# Nanobody substitutions at a helix and strand surface of UPF0102 protein H0W16_04195

The binder covers one face of a target helix, the loop and strand that follow it, and the target's C-terminal tail. Alanines, methionines and other nonpolar residues form the middle of this surface, with arginines and glutamates around them. The target is UPF0102 protein H0W16_04195 from Actinomycetota, and the binder is a 125-residue nanobody, numbered sequentially rather than by an antibody scheme.

Target sequence: MNHGERAAARHYRLRGYRIVGANVRAGGHELDLVVRRGRRLVFVEVKERARDGFGGAAGAVDREKRRRVRRAAASWMQANPESAELEIGFEVAAITDGRLERLAFDMLEE

Starting binder: QVQLVESGGGLVQPGGSLRLSCAASGFYIDFYTMNWVRQPPGKGLEWVSDINWLGTRTTYADSVEGRFTIIRDNDKKMVYLQMTSLKTEDTAVYYCARGPTGRPRPPSIDELDYEGQGTQVTVSS

This is the structural model for those sequences.
């Protein structure tokens, strides 16, 4: 894992999440982190930004990357069928100058 | 925009069969429990069946168990209801409804997402 991914993993662990996957290839795409807390499973895209340029929550990762993350998540879940009963979420862990912000993005097609 | 389009209804005799289709668009169906719900003439909504997001678990109302089969095809964004041994009491408008992400059981019938016009099934001699 790179520096940003280690920082994000620490951030989620401190908030009660367990890391269930890191740098996982599924469906021809890479998932940065897969984290779980209770019945909630979150697919996390880690993004380190050069400047503090917060646009809208979904704008931290481009549209095509978000589509690839969702496709990879579907493939990962098919390979991990025990996850079928979990509540699913998608987040960007946006890191600017050492500060991490969690930004949710939804499951609508773009 | 989220869309659910039901089709495949029609007039059929008791004991007959029909296959209903639900075409989904505007969202990643892969992550949602999907449901069939029906409204008999002059009555409220009645839950019929659901299927979890992977298609590994299905449930049915007692009145249809053993006769109806819910199927999903996530690649084609389709949900189906294969109906056999149809009875006059199966006459209703059938709706496809989106349930919660990942959960095996739906919330209350009022919490399901209904976007389509439904498809009429009439079972009559």
């Amino acid at each position: 894992m790179n520096h940003g991914e280690r920082a994000a993993a620490r951030h989620y662990r401190l908030r009660g999440y367990r890391i269930v996957g890191a740098n996982v290839r599924a469906g021809g795409h890479e998932l940065d982190l897969v984290v779980r807390r209770g019945r909630r499973l979150v697919f996390v895209e880690v993004k380190e930004r050069a400047r503090d340029g917060f646009g809208g929550a979904a704008g931290a990762v481009d549209r095509e990357k978000r589509r690839r993350v969702r496709r990879a998540a579907a493939s990962w879940m098919q390979a991990n069928p025990e996850s079928a009963e979990l509540e699913i979420g998608f987040e960007v862990a946006a890191i600017t100058d050492g500060r991490l912000e969690r930004l949710a993005f939804d499951m609508l097609e773009e | 925009q989220v869309q659910l389009v039901e089709s495949g209804g029609g007039l059929v005799q008791p004991g007959g069969s029909l296959r209903l289709s639900c075409a989904a668009s505007g969202f990643y169906i892969d992550f949602y429990t999907m449901n069939w719900v029906r409204q008999p003439p002059g009555k409220g909504l009645e839950w019929v069946s659901d299927i979890n997001w992977l298609g590994t678990r299905t449930t049915y109302a007692d009145s249809v168990e053993g006769r109806f089969t819910i199927i999903r095809d996530n690649d084609k964004k389709m949900v189906y209801l294969q109906m056999t041994s149809l009875k006059t009491e199966d006459t209703a408008v059938y709706y496809c409804a989106r349930g919660p992400t990942g959960r095996p059981r739906p919330p209350s019938i009022d919490e399901l997402d209904y976007e389509g016009q439904g498809t009429q099934v009439t079972v009559s001699s």

All structures and effects on binding described here come from computation, not from experiment. Each design is made from the best one so far, called the template, and compared with it.

## Design 1: F27V

Binder Phe27 rests against Leu108 in the target's tail. With valine there, predicted binding is improved, and this design becomes the template.

Val27 has no stable partner, and two backbone hydrogen bonds to the tail disappear. Elsewhere, binder Trp53 trades target Ala84 for Ala74, and binder Thr101 reaches target Ile88. The gain may come from this resettling rather than from valine itself.

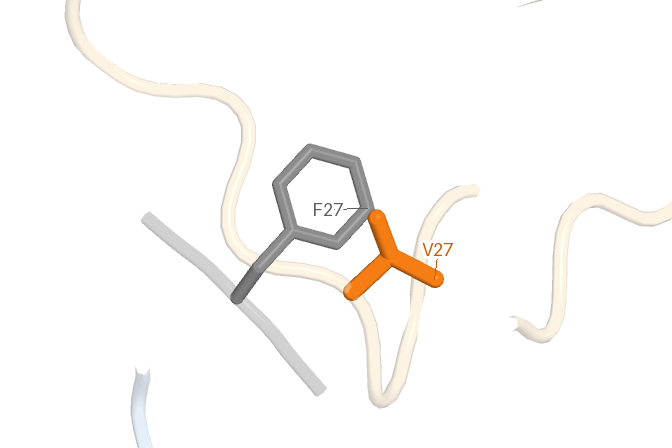
F27V, with the old side chain in gray overlaid on the new in orange; target residues, otherwise blue, are too distant to be drawn. These views use one predicted model apiece and draw its polar contacts as dashes; the discussion ignores those that don't recur across predictions.

## Design 2: Y28F and W53M

Binder Tyr28 lies against target Arg70, and binder Trp53 against target Ala74 and Met77. The pair scores above the template, and both substitutions are carried forward.

Phe28 keeps Arg70 and adds a backbone hydrogen bond with target Leu108, while Met53 touches target Met77, Ala84 and Ile88. Flexible methionine may fit this nonpolar patch better than a rigid indole, though neither substitution can be credited alone.

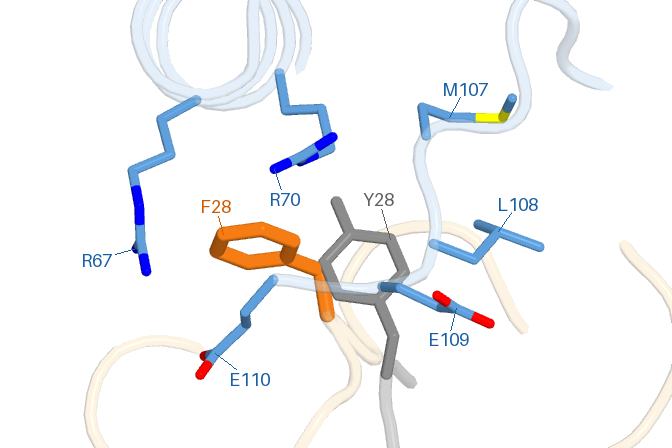
Y28F beside target Arg67, Arg70 and Met107 to Glu110.

## Design 3: F28Y and E111Y

Binder Phe28 contacts target Arg70 and Leu108, whereas binder Glu111 has no lasting contact. The result is a poorer predicted binder, so the template stays.

Tyr28 still meets Arg70 and hydrogen-bonds to its backbone, but the bond with Leu108 is gone. Tyr111 finds no partner. The hydroxyl at position 28 may shift the loop unfavorably, although an indirect effect of Tyr111 is possible.

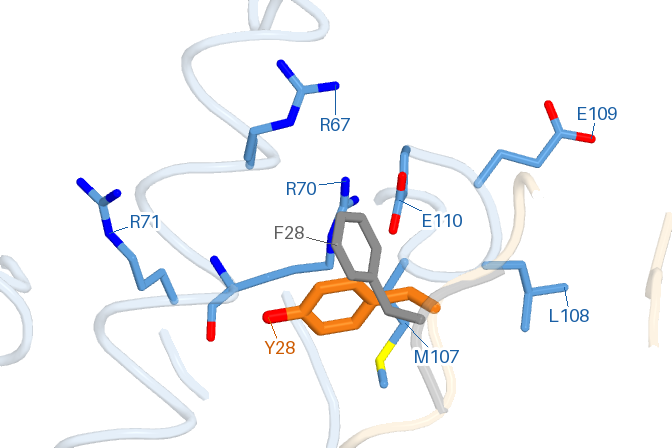
F28Y with target Arg67, Arg70, Arg71 and Met107 to Glu110.

## Design 4: F28D and F31S

Binder Phe28 leans on target Arg70, and binder Phe31 sits among target Arg70, Ala73, Ala74, Met77, Ile88 and Phe90. Predicted binding is greatly reduced, and both substitutions are dropped.

No reliable binding arrangement emerges, so new contacts cannot be assigned. Two small polar side chains probably cannot cover the surface that the rings bury.

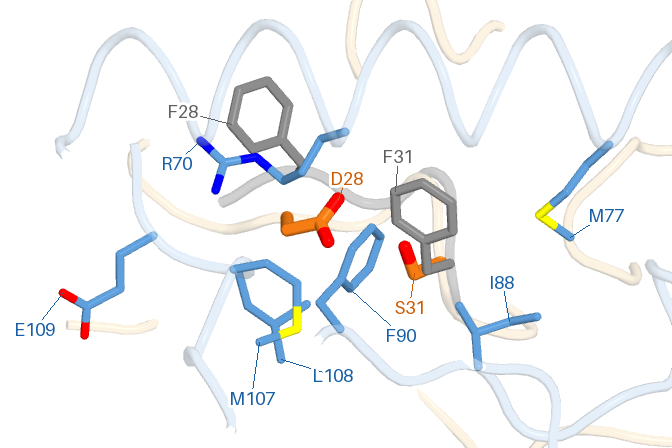
F28D and F31S overlaid on the template's pose, near target Arg70, Met77, Ile88 and Phe90.

## Design 5: F31E

Only binder Phe31 changes, in its pocket between the target's helix and strand. This design scores far below the template and is set aside.

The binder cannot be placed with confidence. The single substitution shows how much position 31 matters, probably because burying a carboxylate among mostly nonpolar residues is costly, even with target Arg70 nearby.

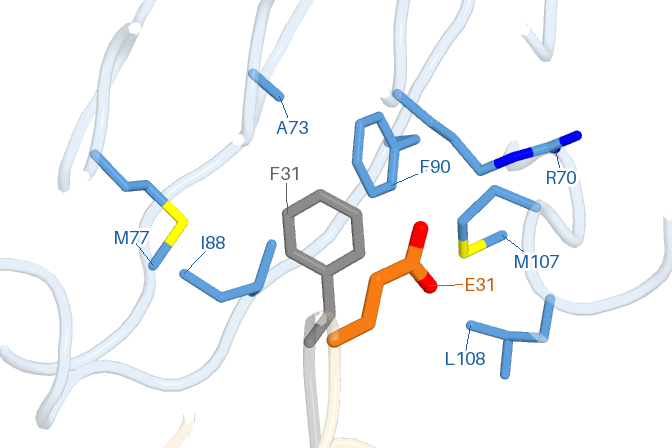
F31E overlaid on the template's pose, among target Arg70, Ala73, Met77, Ile88 and Phe90.

## Design 6: F31Q and R103E

Binder Phe31 fills the same pocket, and binder Arg103 shares a backbone hydrogen bond with target Glu85. A large predicted loss follows, leaving the template in place.

The modelled complex is too uncertain to interpret. Glutamine is neutral but may still be too polar for the pocket, and Glu103 could also repel Glu85.

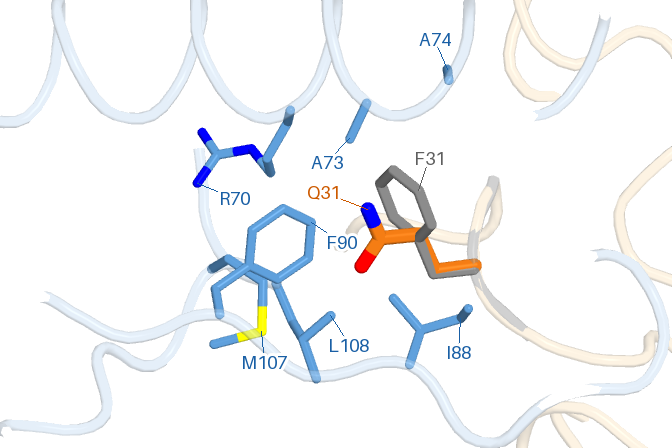
F31Q overlaid on the template's pose, with target Arg70, Ala73, Ala74, Ile88 and Phe90.

## Design 7: N52F and T101Y

Binder Asn52 hydrogen-bonds to target Glu85, and binder Thr101 to the backbone of target Ile88. Together the substitutions are expected to reduce affinity, and neither is kept.

Phe52 has no stable contact, while Tyr101 reaches target Met107 and Leu108. Other contacts form, but binder Met53 loses target Met77 and Ala84, and binder Leu54 loses target Pro81. The new contacts apparently do not repay these losses and the two original hydrogen bonds.

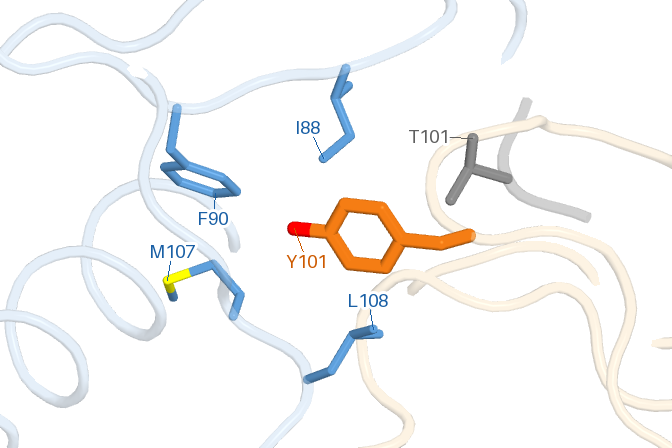
T101Y, with the old binder overlaid on the new pose, near target Ile88, Phe90, Met107 and Leu108.

## Design 8: F28Y and R57T

Binder Phe28 touches target Arg70, and binder Arg57 forms a salt bridge with target Glu85. Predicted binding is reduced, so the template stands.

Tyr28 keeps the old contacts and adds target Glu110, while Thr57 offers Glu85 only a hydrogen bond. Binder Phe31 and Leu54 lose target Ile88 and Met77, respectively. The missing charge pair is a plausible cause, but tyrosine may contribute, since it also appears in Design 3.

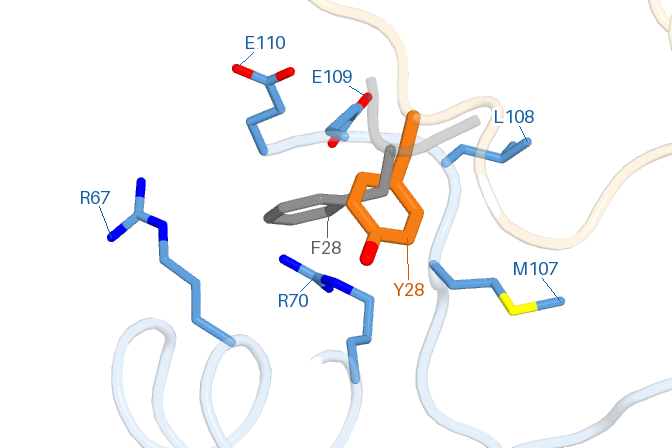
F28Y near target Arg67, Arg70 and Met107 to Glu110.

## Design 9: F31Y and R57H

Binder Phe31 occupies the nonpolar pocket, and binder Arg57 pairs with target Glu85. The design is a much poorer predicted binder and is discarded.

No trustworthy pose is available. The pocket may not accept even an added hydroxyl, and mostly neutral histidine would replace arginine's charge poorly, but the two effects cannot be separated.

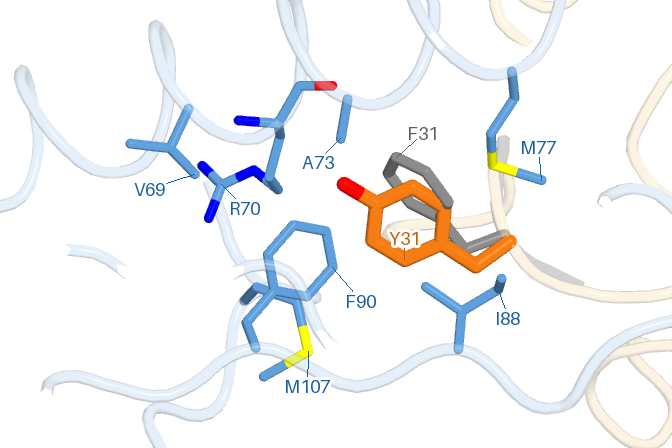
F31Y overlaid on the template's pose, among target Val69, Arg70, Ala73, Met77, Ile88 and Phe90.

## Design 10: N52D and M53L

Binder Asn52 bonds to target Glu85, while binder Met53 covers target Met77, Ala84 and Ile88. This pair scores below the template and is not retained.

The binder shifts, with Asp52 hydrogen-bonding to target Gln78 and Leu53 meeting target Ala74 and Gln78. Binder Leu54 moves from target Met77 and Pro81 to Ala74 and Ser75. Repulsion between Asp52 and Glu85, or leucine's branched shape, may push the loop along the helix.

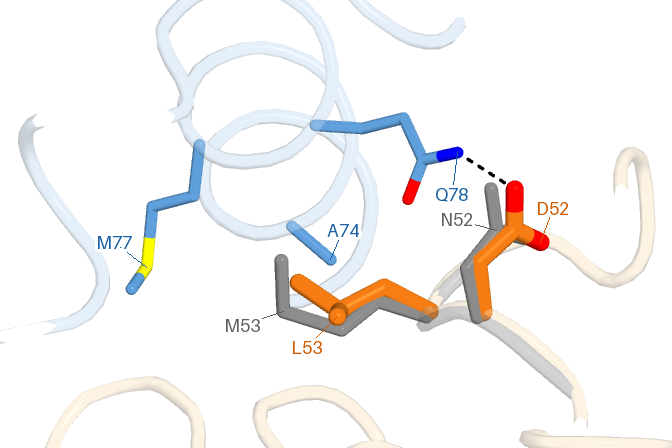
N52D and M53L, with the old binder overlaid on the new pose, beside target Ala74, Met77 and Gln78.

## Design 11: M53P and R105G

Binder Met53 contacts target Met77, Ala84 and Ile88, and binder Arg105 has no regular partner. Predicted binding is essentially unchanged, and the template is kept.

Pro53 only grazes Ala84, and Gly105 makes no stable contact. The contacts do not explain why losing methionine's packing costs so little.

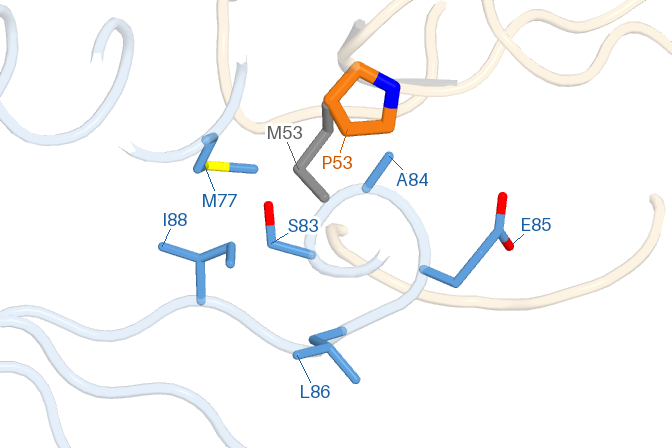
M53P with target Met77, Ser83 to Leu86, and Ile88.

## Design 12: V27T

Binder Val27 lightly brushes target Leu108 and Glu110. Threonine scores about level with the template and is not adopted.

Thr27 makes the same faint contacts. Binder Thr101 gains target Glu87, while binder Phe28 loses its backbone bond with Leu108. A swap between similar shapes probably matters little where contact is so light.

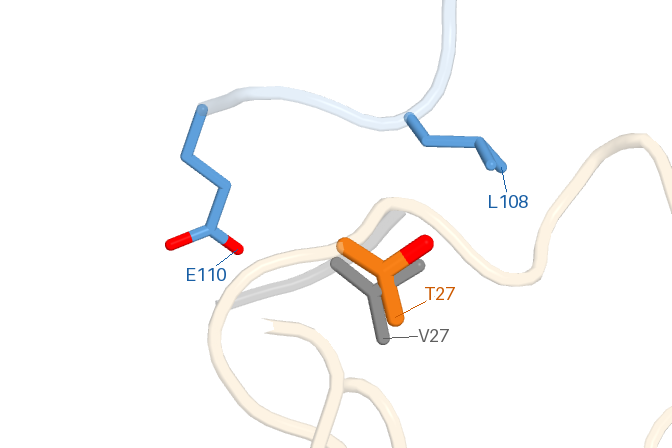
V27T beside target Leu108 and Glu110.

## Design 13: L54Y and G102F

Binder Leu54 nestles against target Met77, Gln78, Pro81 and Ala84, and binder Gly102 shares a backbone hydrogen bond with target Leu86. The substitutions are expected to reduce affinity sharply, and both are dropped.

The binder's position becomes uncertain. Either ring could crowd a place where the smaller residue allows a close approach.

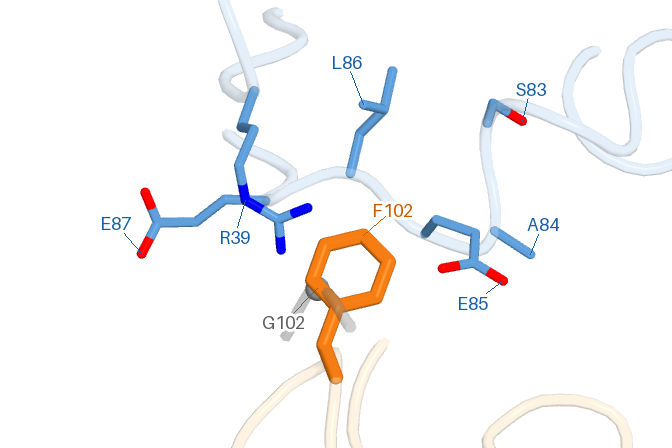
G102F near target Arg39 and Ser83 to Glu87.

## Design 14: R103D

Binder Arg103 meets target Glu85 through a hydrogen bond between their backbones. Aspartate brings a predicted loss, so arginine stays.

Asp103 has no persistent contact. Although the lost bond involves only backbone atoms, a negative side chain near Glu85 may drive this part of the loop away.

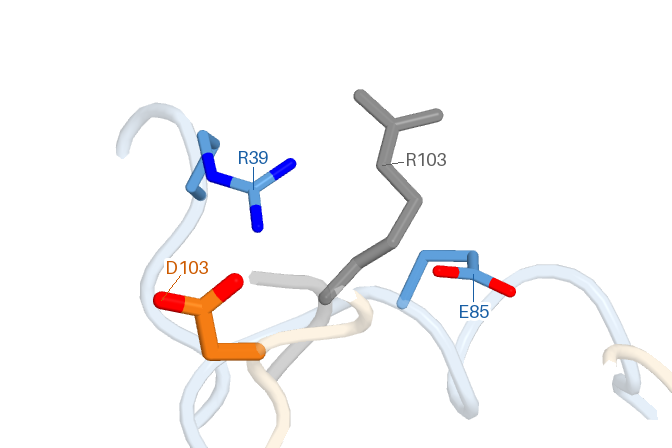
R103D with target Arg39 and Glu85.

## Design 15: G102Y

Binder Gly102 pairs its backbone with that of target Leu86. With tyrosine, predicted binding is reduced, and the template remains.

Tyr102 lies against target Arg39 and hydrogen-bonds to it, but the Leu86 bond is lost. Glycine's small size or backbone freedom probably suits this spot, which also fits Design 13.

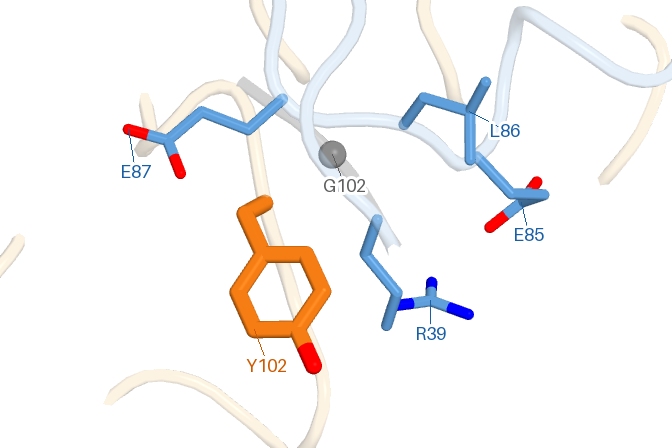
G102Y beside target Arg39, Glu85, Leu86 and Glu87.

## Design 16: V27F

Binder Val27 makes only glancing contact with target Leu108 and Glu110. Restoring the starting phenylalanine gives a better predicted binder, which becomes the template.

Phe27 rests on Leu108, and binder Gly26 and Phe28 form backbone hydrogen bonds with target Glu109 and Met107, respectively. Binder Phe28 gives up its bond with Leu108, binder Tyr32 leaves Leu108, and binder Lys77 loses its salt bridge with Glu110. The reverse substitution is a predicted gain in Design 1, so the preference here seems to depend on binder positions 28 and 53.

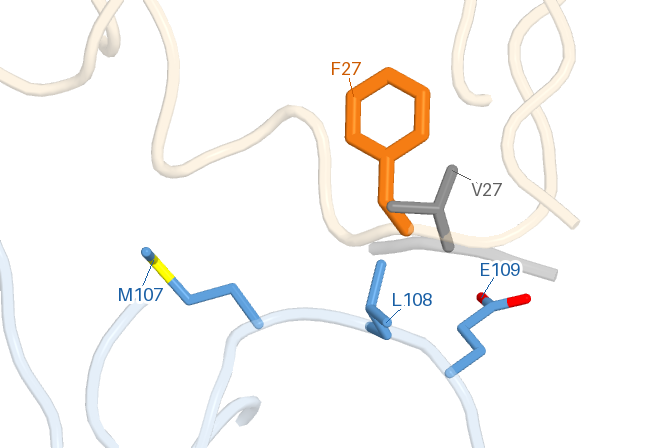
V27F with target Met107, Leu108 and Glu109.

## What the predictions favor

Design 16 is the best overall. It differs from the start only by Y28F and W53M, yet scores far above it, with a moderately confident predicted interface.

Final binder: QVQLVESGGGLVQPGGSLRLSCAASGFFIDFYTMNWVRQPPGKGLEWVSDINMLGTRTTYADSVEGRFTIIRDNDKKMVYLQMTSLKTEDTAVYYCARGPTGRPRPPSIDELDYEGQGTQVTVSS

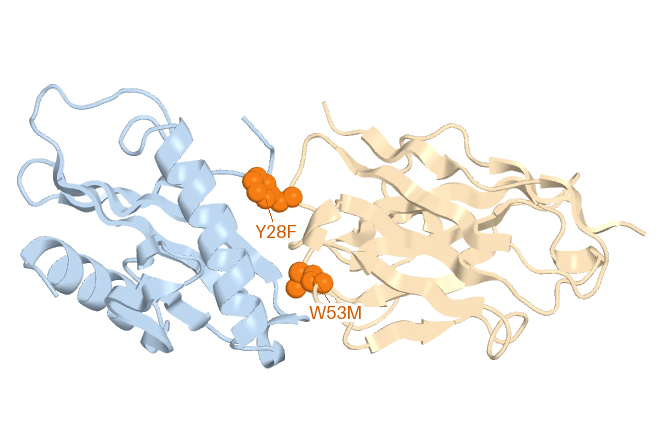
The final complex, with the target pale blue, the binder pale orange, and the substituted Phe28 and Met53 side chains as orange spheres.

The predictions favor a nonpolar center built on binder Phe31, set among target Arg70, Ala73, Ala74, Met77, Ile88, Phe90 and Met107. Binder Met53 and Leu54 extend this cover around target Met77 and Ala84, although proline at 53 is tolerated alongside R105G. In this setting, binder Phe27 and Phe28 are preferred along the target's tail.

At the rim, the favored designs keep binder Asn52 and Arg57 as polar and positive partners for target Glu85, along with binder Thr101, a small Gly102 and Arg103. The predictions argue most strongly against charged or polar residues at binder position 31. They also disfavor acidic side chains near target Glu85 and bulky rings at binder position 102. Evidence against tyrosine at binder positions 28, 54 and 101 is weaker, because it comes only from paired substitutions.